# Editing a minibinder against Dickeya methylated-DNA--protein-cysteine methyltransferase

The target was methylated-DNA--protein-cysteine methyltransferase from Dickeya.

Target sequence: MATQQLDCPDSFPWRYADVTAADGCVTSVLFSNEQKPTRPDAVTQACCQQLQAYFAGQRTTFDLPLHQDATPFRRQVYARLLDIGYGVTRTYQQIAAAVGNPNGSRAVGMASSKNQISIIVPCHRVIATSGALTGYAGGLATKQWLLEHERRYAVSTATMSATIGAGADADAAPAGNRPL

Starting binder: SEIEGYEEELRRYRATVARLEARARRAGGARRALLEDVAFDLRLMIDTAAKYIRRYRRLQREGTPDGVRRMLAIIRADFEVMRALAAINLARVQ

Predicted structure:
């Protein structure tokens, strides 16, 4: 089992992101405020590099082998979470419908709270429509930080893409840009 | 102490959840489902906050001063958000 810590930005609620890898896969990304002895490998190094770029606003997707133990239902939920794009959110009810259980928003909340691979499996991107479930392992303030971080950089990314591609869509994406 | 204040606040939320669950058992249909949703949402927030309070108390015994201060700041920030979300959820079931 390999471990490595990444320093989080000063504005982030936690000081460190703790990365664990086993059998060639990232198995957890959790937050802490204590420095720990580590035993890094190539997988933890790649994960920390990608997380560092994410915190810098330079990376929006991850290319890492992932594994966490999960029930079949939890695996379905995490797969649908991975489909949620950077700077985009879904409701617990939308995820429940997507896994074929439209009345299962509470079960989705439970599955989200058990996610061991923070940020990369993006359970922070699932929100309540009316201030319902939190479900975030890193805490509510951390979830808010991640959503605001992605909203800020997604506006920049969407603007860049629309300019370059001359594309027909994109402008309706994130709500973060408000010319009022 | 500040932590004792947060622990008391969690006890009040737990009592509120118990009352919502009792109301849900007496209700039917959409009203029951709404009460169960609100009770479950609050329980998840309470459980997360309780976990961090336990971690804070362990850090007081075994951690560094910086780790203790940062953990308290996280707890403080989480309670601010939790209060806002709880108010929204409880308004749905009045």
């Amino acid at each position: 089992m390999a471990t490595q810590q990444l320093d989080c930005p000063d504005s982030f609620p936690w000081r460190y992101a703790d990365v664990t890898a086993a059998d060639g896969c990232v198995t957890s990304v959790l937050f802490s405020n204590e420095q720990k002895p580590t035993r890094p490998d190539a997988v933890t190094q790649a994960c920390c590099q990608q997380l560092q770029a994410y915190f810098a606003g330079q990376r929006t997707t991850f290319d890492l082998p992932l594994h966490q133990d999960a029930t079949p239902f939890r695996r379905q939920v995490y797969a649908r979470l991975l489909d949620i794009g950077y700077g985009v959110t879904r409701t617990y009810q939308q995820i429940a419908a997507a896994v074929g259980n439209p009345n299962g928003s509470r079960a989705v909340g439970m599955a989200s709270s058990k996610n061991q691979i923070s940020i990369i499996v993006p359970c922070h991107r699932v929100i309540a429509t009316s201030g319902a479930l939190t479900g975030y392992a890193g805490g509510l303030a951390t979830k808010q930080w991640l959503l605001e971080h992605e909203r800020r950089y997604a506006v920049s990314t969407a603007t860049m893409s629309a300019t370059i591609g001359a594309g027909a869509d994109a402008d309706a994406a994130p709500a973060g840009n408000r010319p009022l | 102490s500040e932590i004792e204040g947060y622990e008391e606040e969690l006890r009040r939320y737990r009592a509120t959840v118990a009352r919502l669950e009792a109301r849900a058992r007496r209700a039917g249909g959409a009203r029951r489902a709404l009460l169960e949703d609100v009770a479950f949402d609050l329980r998840l927030m309470i459980d997360t906050a309780a976990k961090y309070i336990r971690r804070y108390r362990r850090l007081q015994r075994e951690g560094t001063p910086d780790g203790v201060r940062r953990m308290l700041a996280i707890i403080r920030a989480d309670f601010e958000v939790m209060r806002a979300l709880a108010a929204i959820n409880l308004a749905r079931v009045q």

However plausible, the structures and binding effects here are all predictions, not measurements.

## R55L

With R55L in place, the binder was predicted to match the running best, at this point the starting design. On the binder's second helix, R55 had rested against target W14 and hydrogen-bonded to the backbone of target F31. Leucine kept neither contact, which suggested that both were dispensable. The edit was not kept.

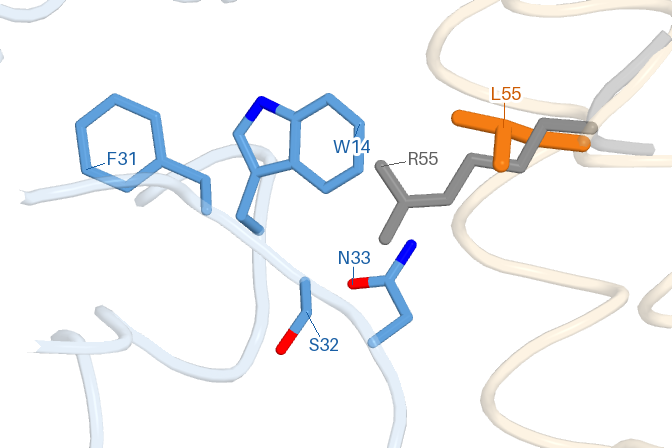
R55L near target W14 and F31, with the old side chain gray, the new one orange and target residues blue. The close-ups each come from a single predicted structure, whose polar contacts are dashed; the text counts only contacts that most of the models share.

## D41S, R70A and D78E

After D41S, R70A and D78E, the modelled binder held the target more loosely than the running best did. S41 only grazed target T134. On the third helix, A70 lost contact with target R15, as did binder D66. D78 had hydrogen-bonded to the backbones of target L140 and A141, but the longer glutamate kept only the L140 bond. Any of these changes could have contributed.

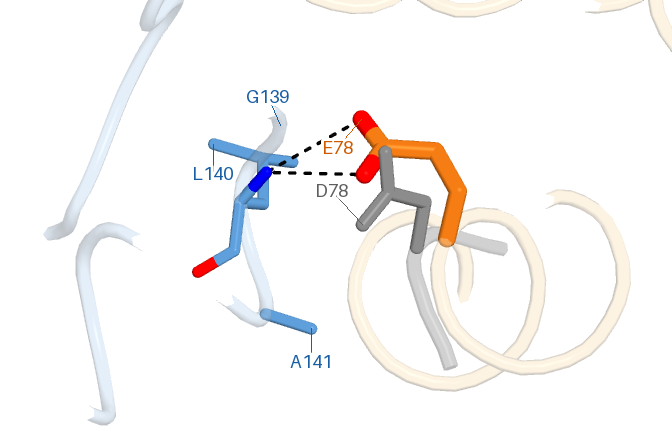
D78E beside target G139, L140 and A141.

## L59N

With L59N in place, the binder appeared to match the running best in predicted affinity. L59, on the second helix, had leaned on target E34. Asparagine let go, but binder T64 picked up E34 and binder L44 met target T134, perhaps compensating. The running best was unchanged.

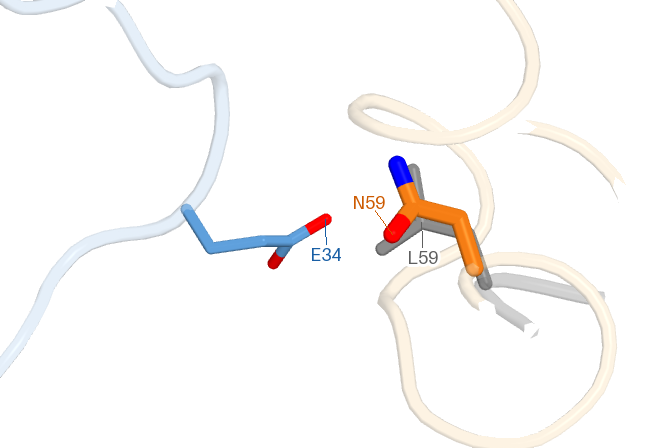
L59N near target E34.

## D37E, F40W and A77W

Under D37E, F40W and A77W, predicted affinity went down sharply. Binder D37 had formed a salt bridge with target R106, F40 had lain against target R106 and M110, and A77 had brushed target A141. The mutant could not be placed reliably, so crowding by the bulky tryptophans was only a guess.

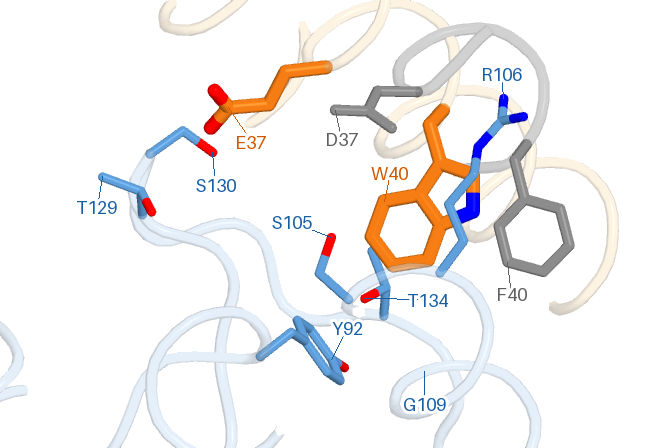
F40W and D37E near target S105, R106 and S130.

## R92H

Compared with the running best, the binder carrying R92H showed a large loss of predicted affinity. R92, on the binder's third helix, had no lasting contact with the target, and the mutant's binding position was uncertain. The contacts did not explain this result.

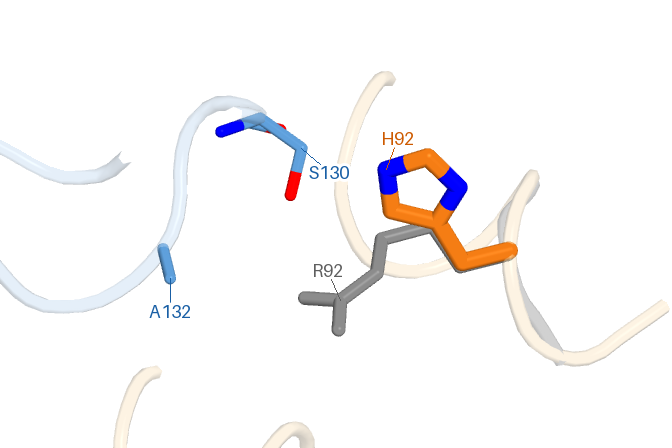
R92H near target S130 and A132.

## D41Y and V68A

With D41Y and V68A in place, the binder was predicted to underperform the running best. Tyrosine reached target A132 and T134, where aspartate had made no stable contact, while position 68 stayed off the interface. Binder R55 lost target W14 and F31, but R55L had shed those contacts harmlessly, leaving the cause unclear.

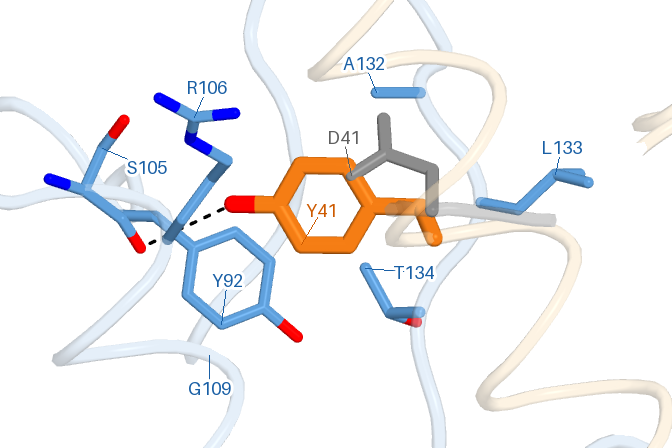
D41Y beside target A132 and T134.

## N89D and R92V

After N89D and R92V, the binder was expected to grip the target more loosely than the running best. Binder N89 had only skimmed target A132, and R92 had no regular partner. With no dependable model of the complex, the effects of adding a negative charge and removing a positive one could not be separated.

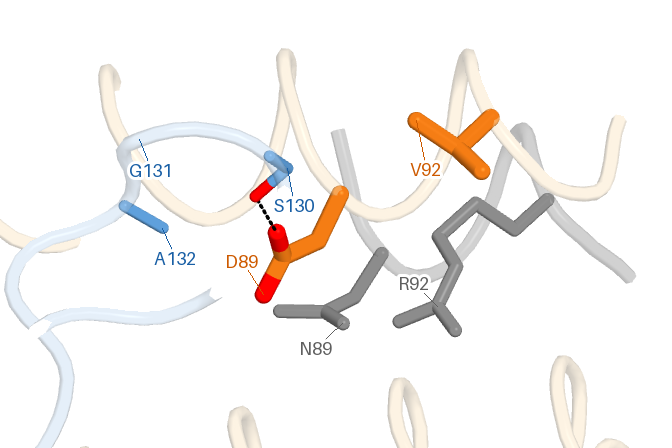
N89D and R92V near target S130, G131 and A132.

## D37E

With D37E alone, the binder appeared level with the running best in the predictions, and the edit was set aside. Glutamate gave up the salt bridge to target R106 and merely brushed target T129 and S130. Other contacts came and went, with binder M82, for instance, meeting target L140. This pointed to the tryptophans, alone or combined with D37E, in the earlier triple mutant's decline.

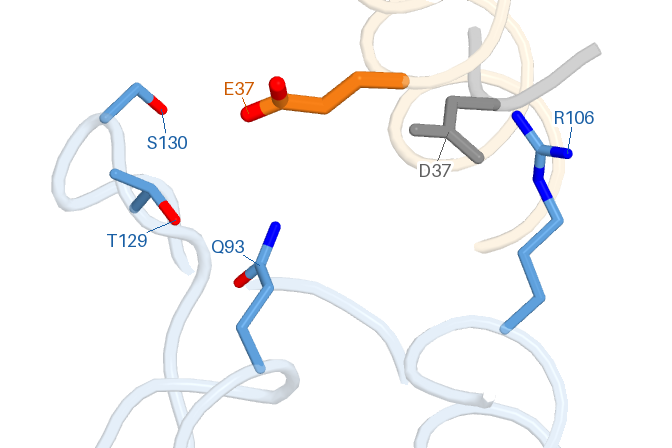
D37E near target R106, T129 and S130.

## R92I

Under R92I, computed affinity went down, and the binder again lacked a trustworthy placement. Every mutant replacing binder R92 had now fared worse. Arginine may have supported the helix or a useful charge balance, but no lost contact accounted for it.

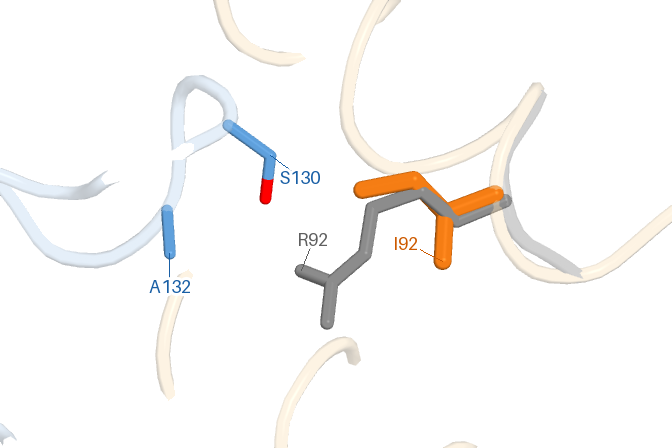
R92I near target S130 and A132.

## F40K and N89E

In comparison to the running best, the binder carrying F40K and N89E showed a gain in predicted affinity, and both edits were carried forward. K40 lay along target S105 and R106, where phenylalanine had touched R106 and M110. E89, longer than asparagine, settled against target A132 and hydrogen-bonded to target S130. Binder L44 and T48 also gained contacts, while binder E36 and D37 lost their salt bridges to target R106. Neither edit could take sole credit.

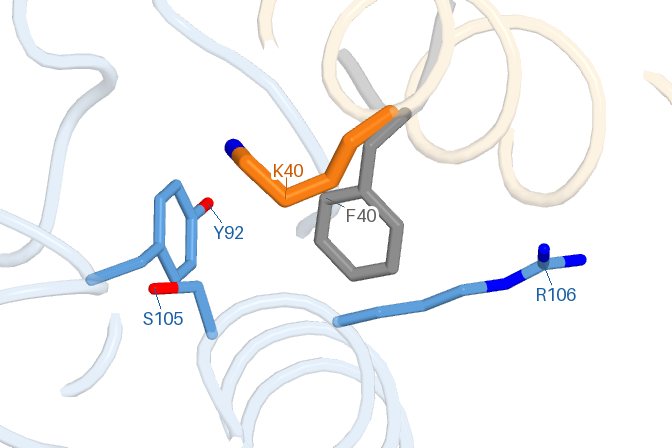
F40K beside target Y92, S105 and R106.

## E89I

With E89I in place, the binder was predicted to underperform the new running best. Isoleucine still touched target A132, but its hydrocarbon side chain could not hydrogen-bond to target S130. Binder K40 also came away from target S105 and R106. Glutamate's polar tip probably helped seat the binder.

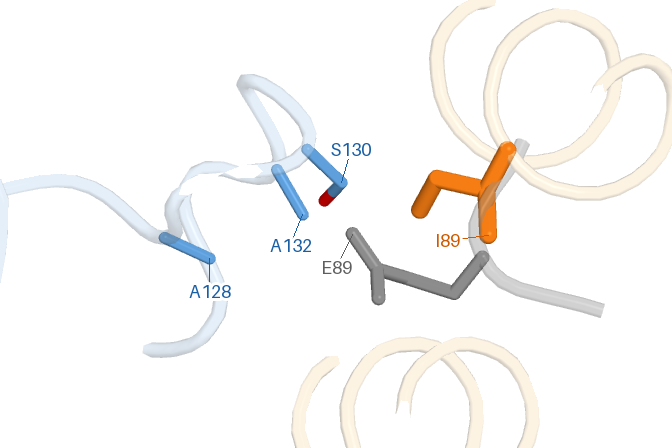
E89I beside target S130 and A132.

## R70K and M71R

After R70K and M71R, the modelled binder held on far more loosely than the running best. Binder R70 had sat near the like-charged target R15, and M71 against target W14. The edits kept one positive charge and added another in place of a hydrophobic side chain. Repulsion was a plausible cause, though the mutant's placement was unresolved.

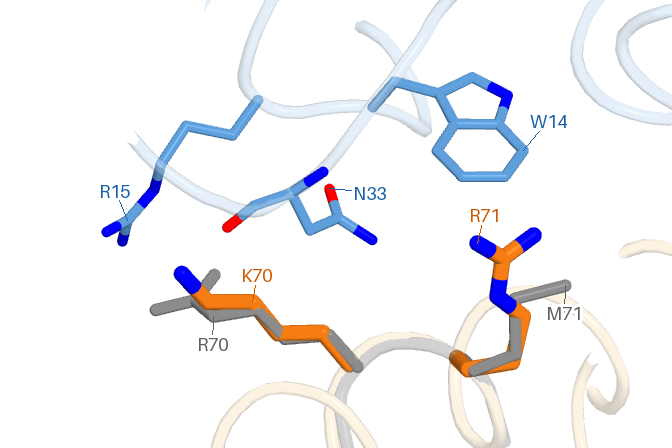
R70K and M71R near target W14, R15 and N33.

## L85N

With L85N in place, the binder appeared in the predictions to outbind the running best by a wide margin, and replaced it. L85, on the third helix, had by now come to rest on target A132 and L133. Asparagine preserved both contacts and added a hydrogen bond to the L133 backbone. Its amide likely satisfied a polar group on this loop that leucine could only cover.

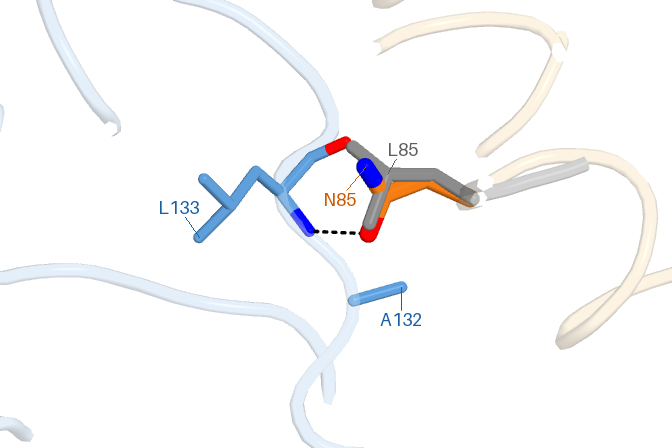
L85N beside target A132 and L133.

## D41W, L44T and Y52D

Under D41W, L44T and Y52D, predicted affinity fell steeply. Along the second helix, D41 had touched target T134, and L44 target G109 and T134. Y52 had covered target W14, A137 and G138 and hydrogen-bonded to the A137 backbone. Adding bulk at one site while shrinking two others may have spoiled the fit, but no reliable complex emerged to show how.

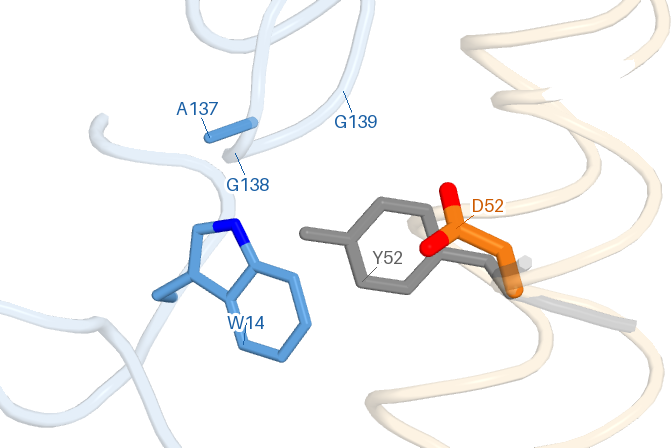
Y52D near target W14, A137 and G138.

## T64N, I74V and N85V

Against the running best, the binder carrying T64N, I74V and N85V showed a loss of computed affinity. In a binder loop, N64 dropped a faint contact with target E34. The shorter V74 kept target W14 but lost P13. V85 still touched target A132 and L133, without the backbone hydrogen bond. Given L85N's result, that missing bond was a likely contributor.

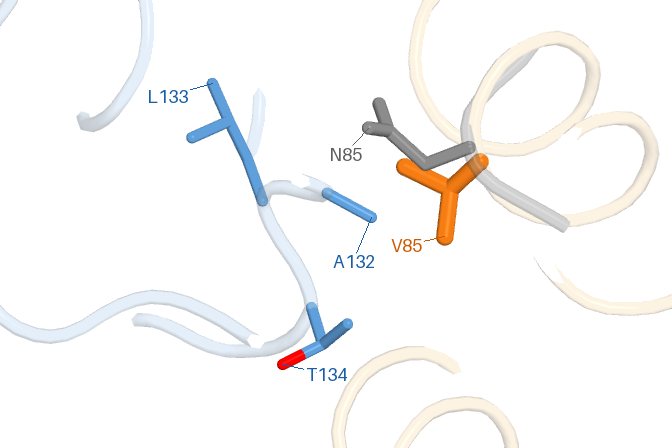
N85V beside target A132, L133 and T134.

## R70L and N85I

With R70L and N85I in place, the binder was predicted to fall far short of the running best. Leucine removed a positive charge near target R15, but isoleucine had no amide to bond with the backbone of target L133. The outcome fitted a preference for asparagine at binder position 85, although the paired edits and uncertain geometry left the cause open.

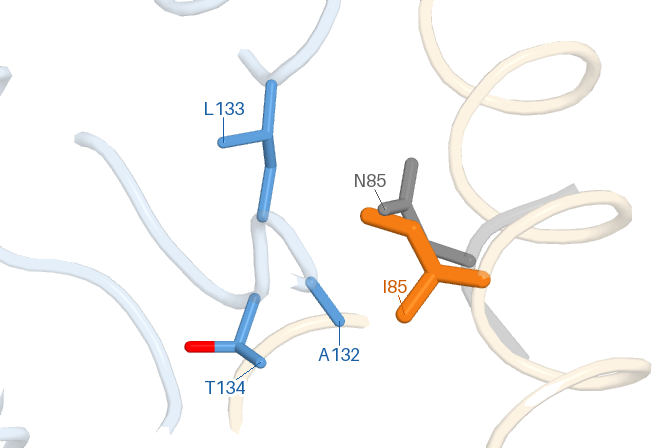
N85I near target A132, L133 and T134.

## R43F, Y52G and R70D

After R43F, Y52G and R70D, the modelled binder held the target more tightly than the running best did, and all three edits were kept. Binder R43 and R70 had each faced a target arginine. Now F43 lay against target R106 and M110, D70 formed a salt bridge with target R15, and binder E21 paired with target R106. G52 gave up tyrosine's contacts with target W14, A137 and G138. Relief of repulsion may have outweighed that loss, but no edit was tested alone.

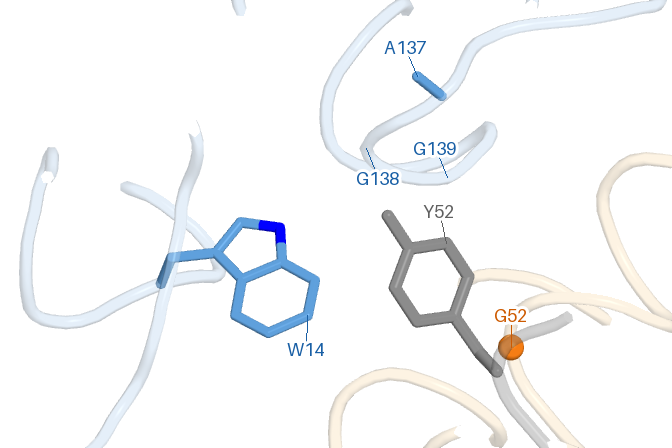
Y52G near target W14, A137 and G138.

## What this target wants from a binder

The overall best design combined F40K, R43F, Y52G, R70D, L85N and N89E. It was predicted to bind far better than the start, with a confidently modelled interface.

Final binder: SEIEGYEEELRRYRATVARLEARARRAGGARRALLEDVAKDLFLMIDTAAKGIRRYRRLQREGTPDGVRDMLAIIRADFEVMRANAAIELARVQ

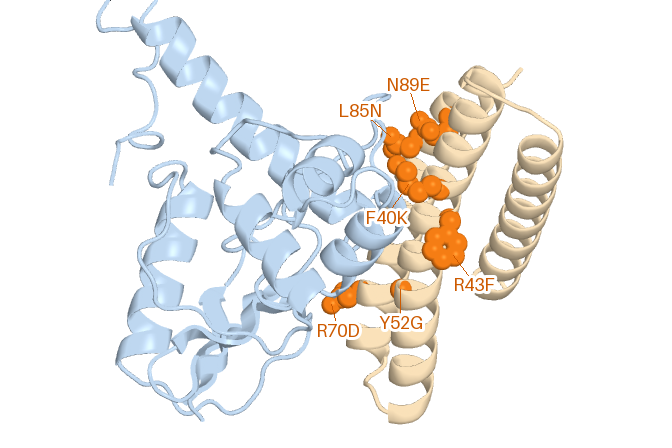
The final complex, with the target pale blue, the binder pale orange and side chains that differ from the start as orange spheres.

The predictions favored polar side chains that could hydrogen-bond to the target's loops. The clearest evidence was for asparagine at binder position 85, facing the target's L133 backbone, and glutamate at 89, facing target S130. Binder D78 similarly engaged the backbones of target L140 and A141.

Around these bonds, the favored design placed hydrophobic side chains: F43 and L44 by target M110, M71 and I74 on target W14, and V81 and M82 on target L140. It met target R15 and R106 with the acidic D70 and E21, although K40 was accommodated beside R106. These features rested on modelled contacts and combined edits, so they were less certain.

Binder positions 37, 55 and 59 each tolerated a substitution. The predictions argued against replacing R92 and against hydrophobic residues at 85 or 89. More tentatively, they disfavored tryptophans at 40 and 77 together, and extra positive charge near target W14 and R15.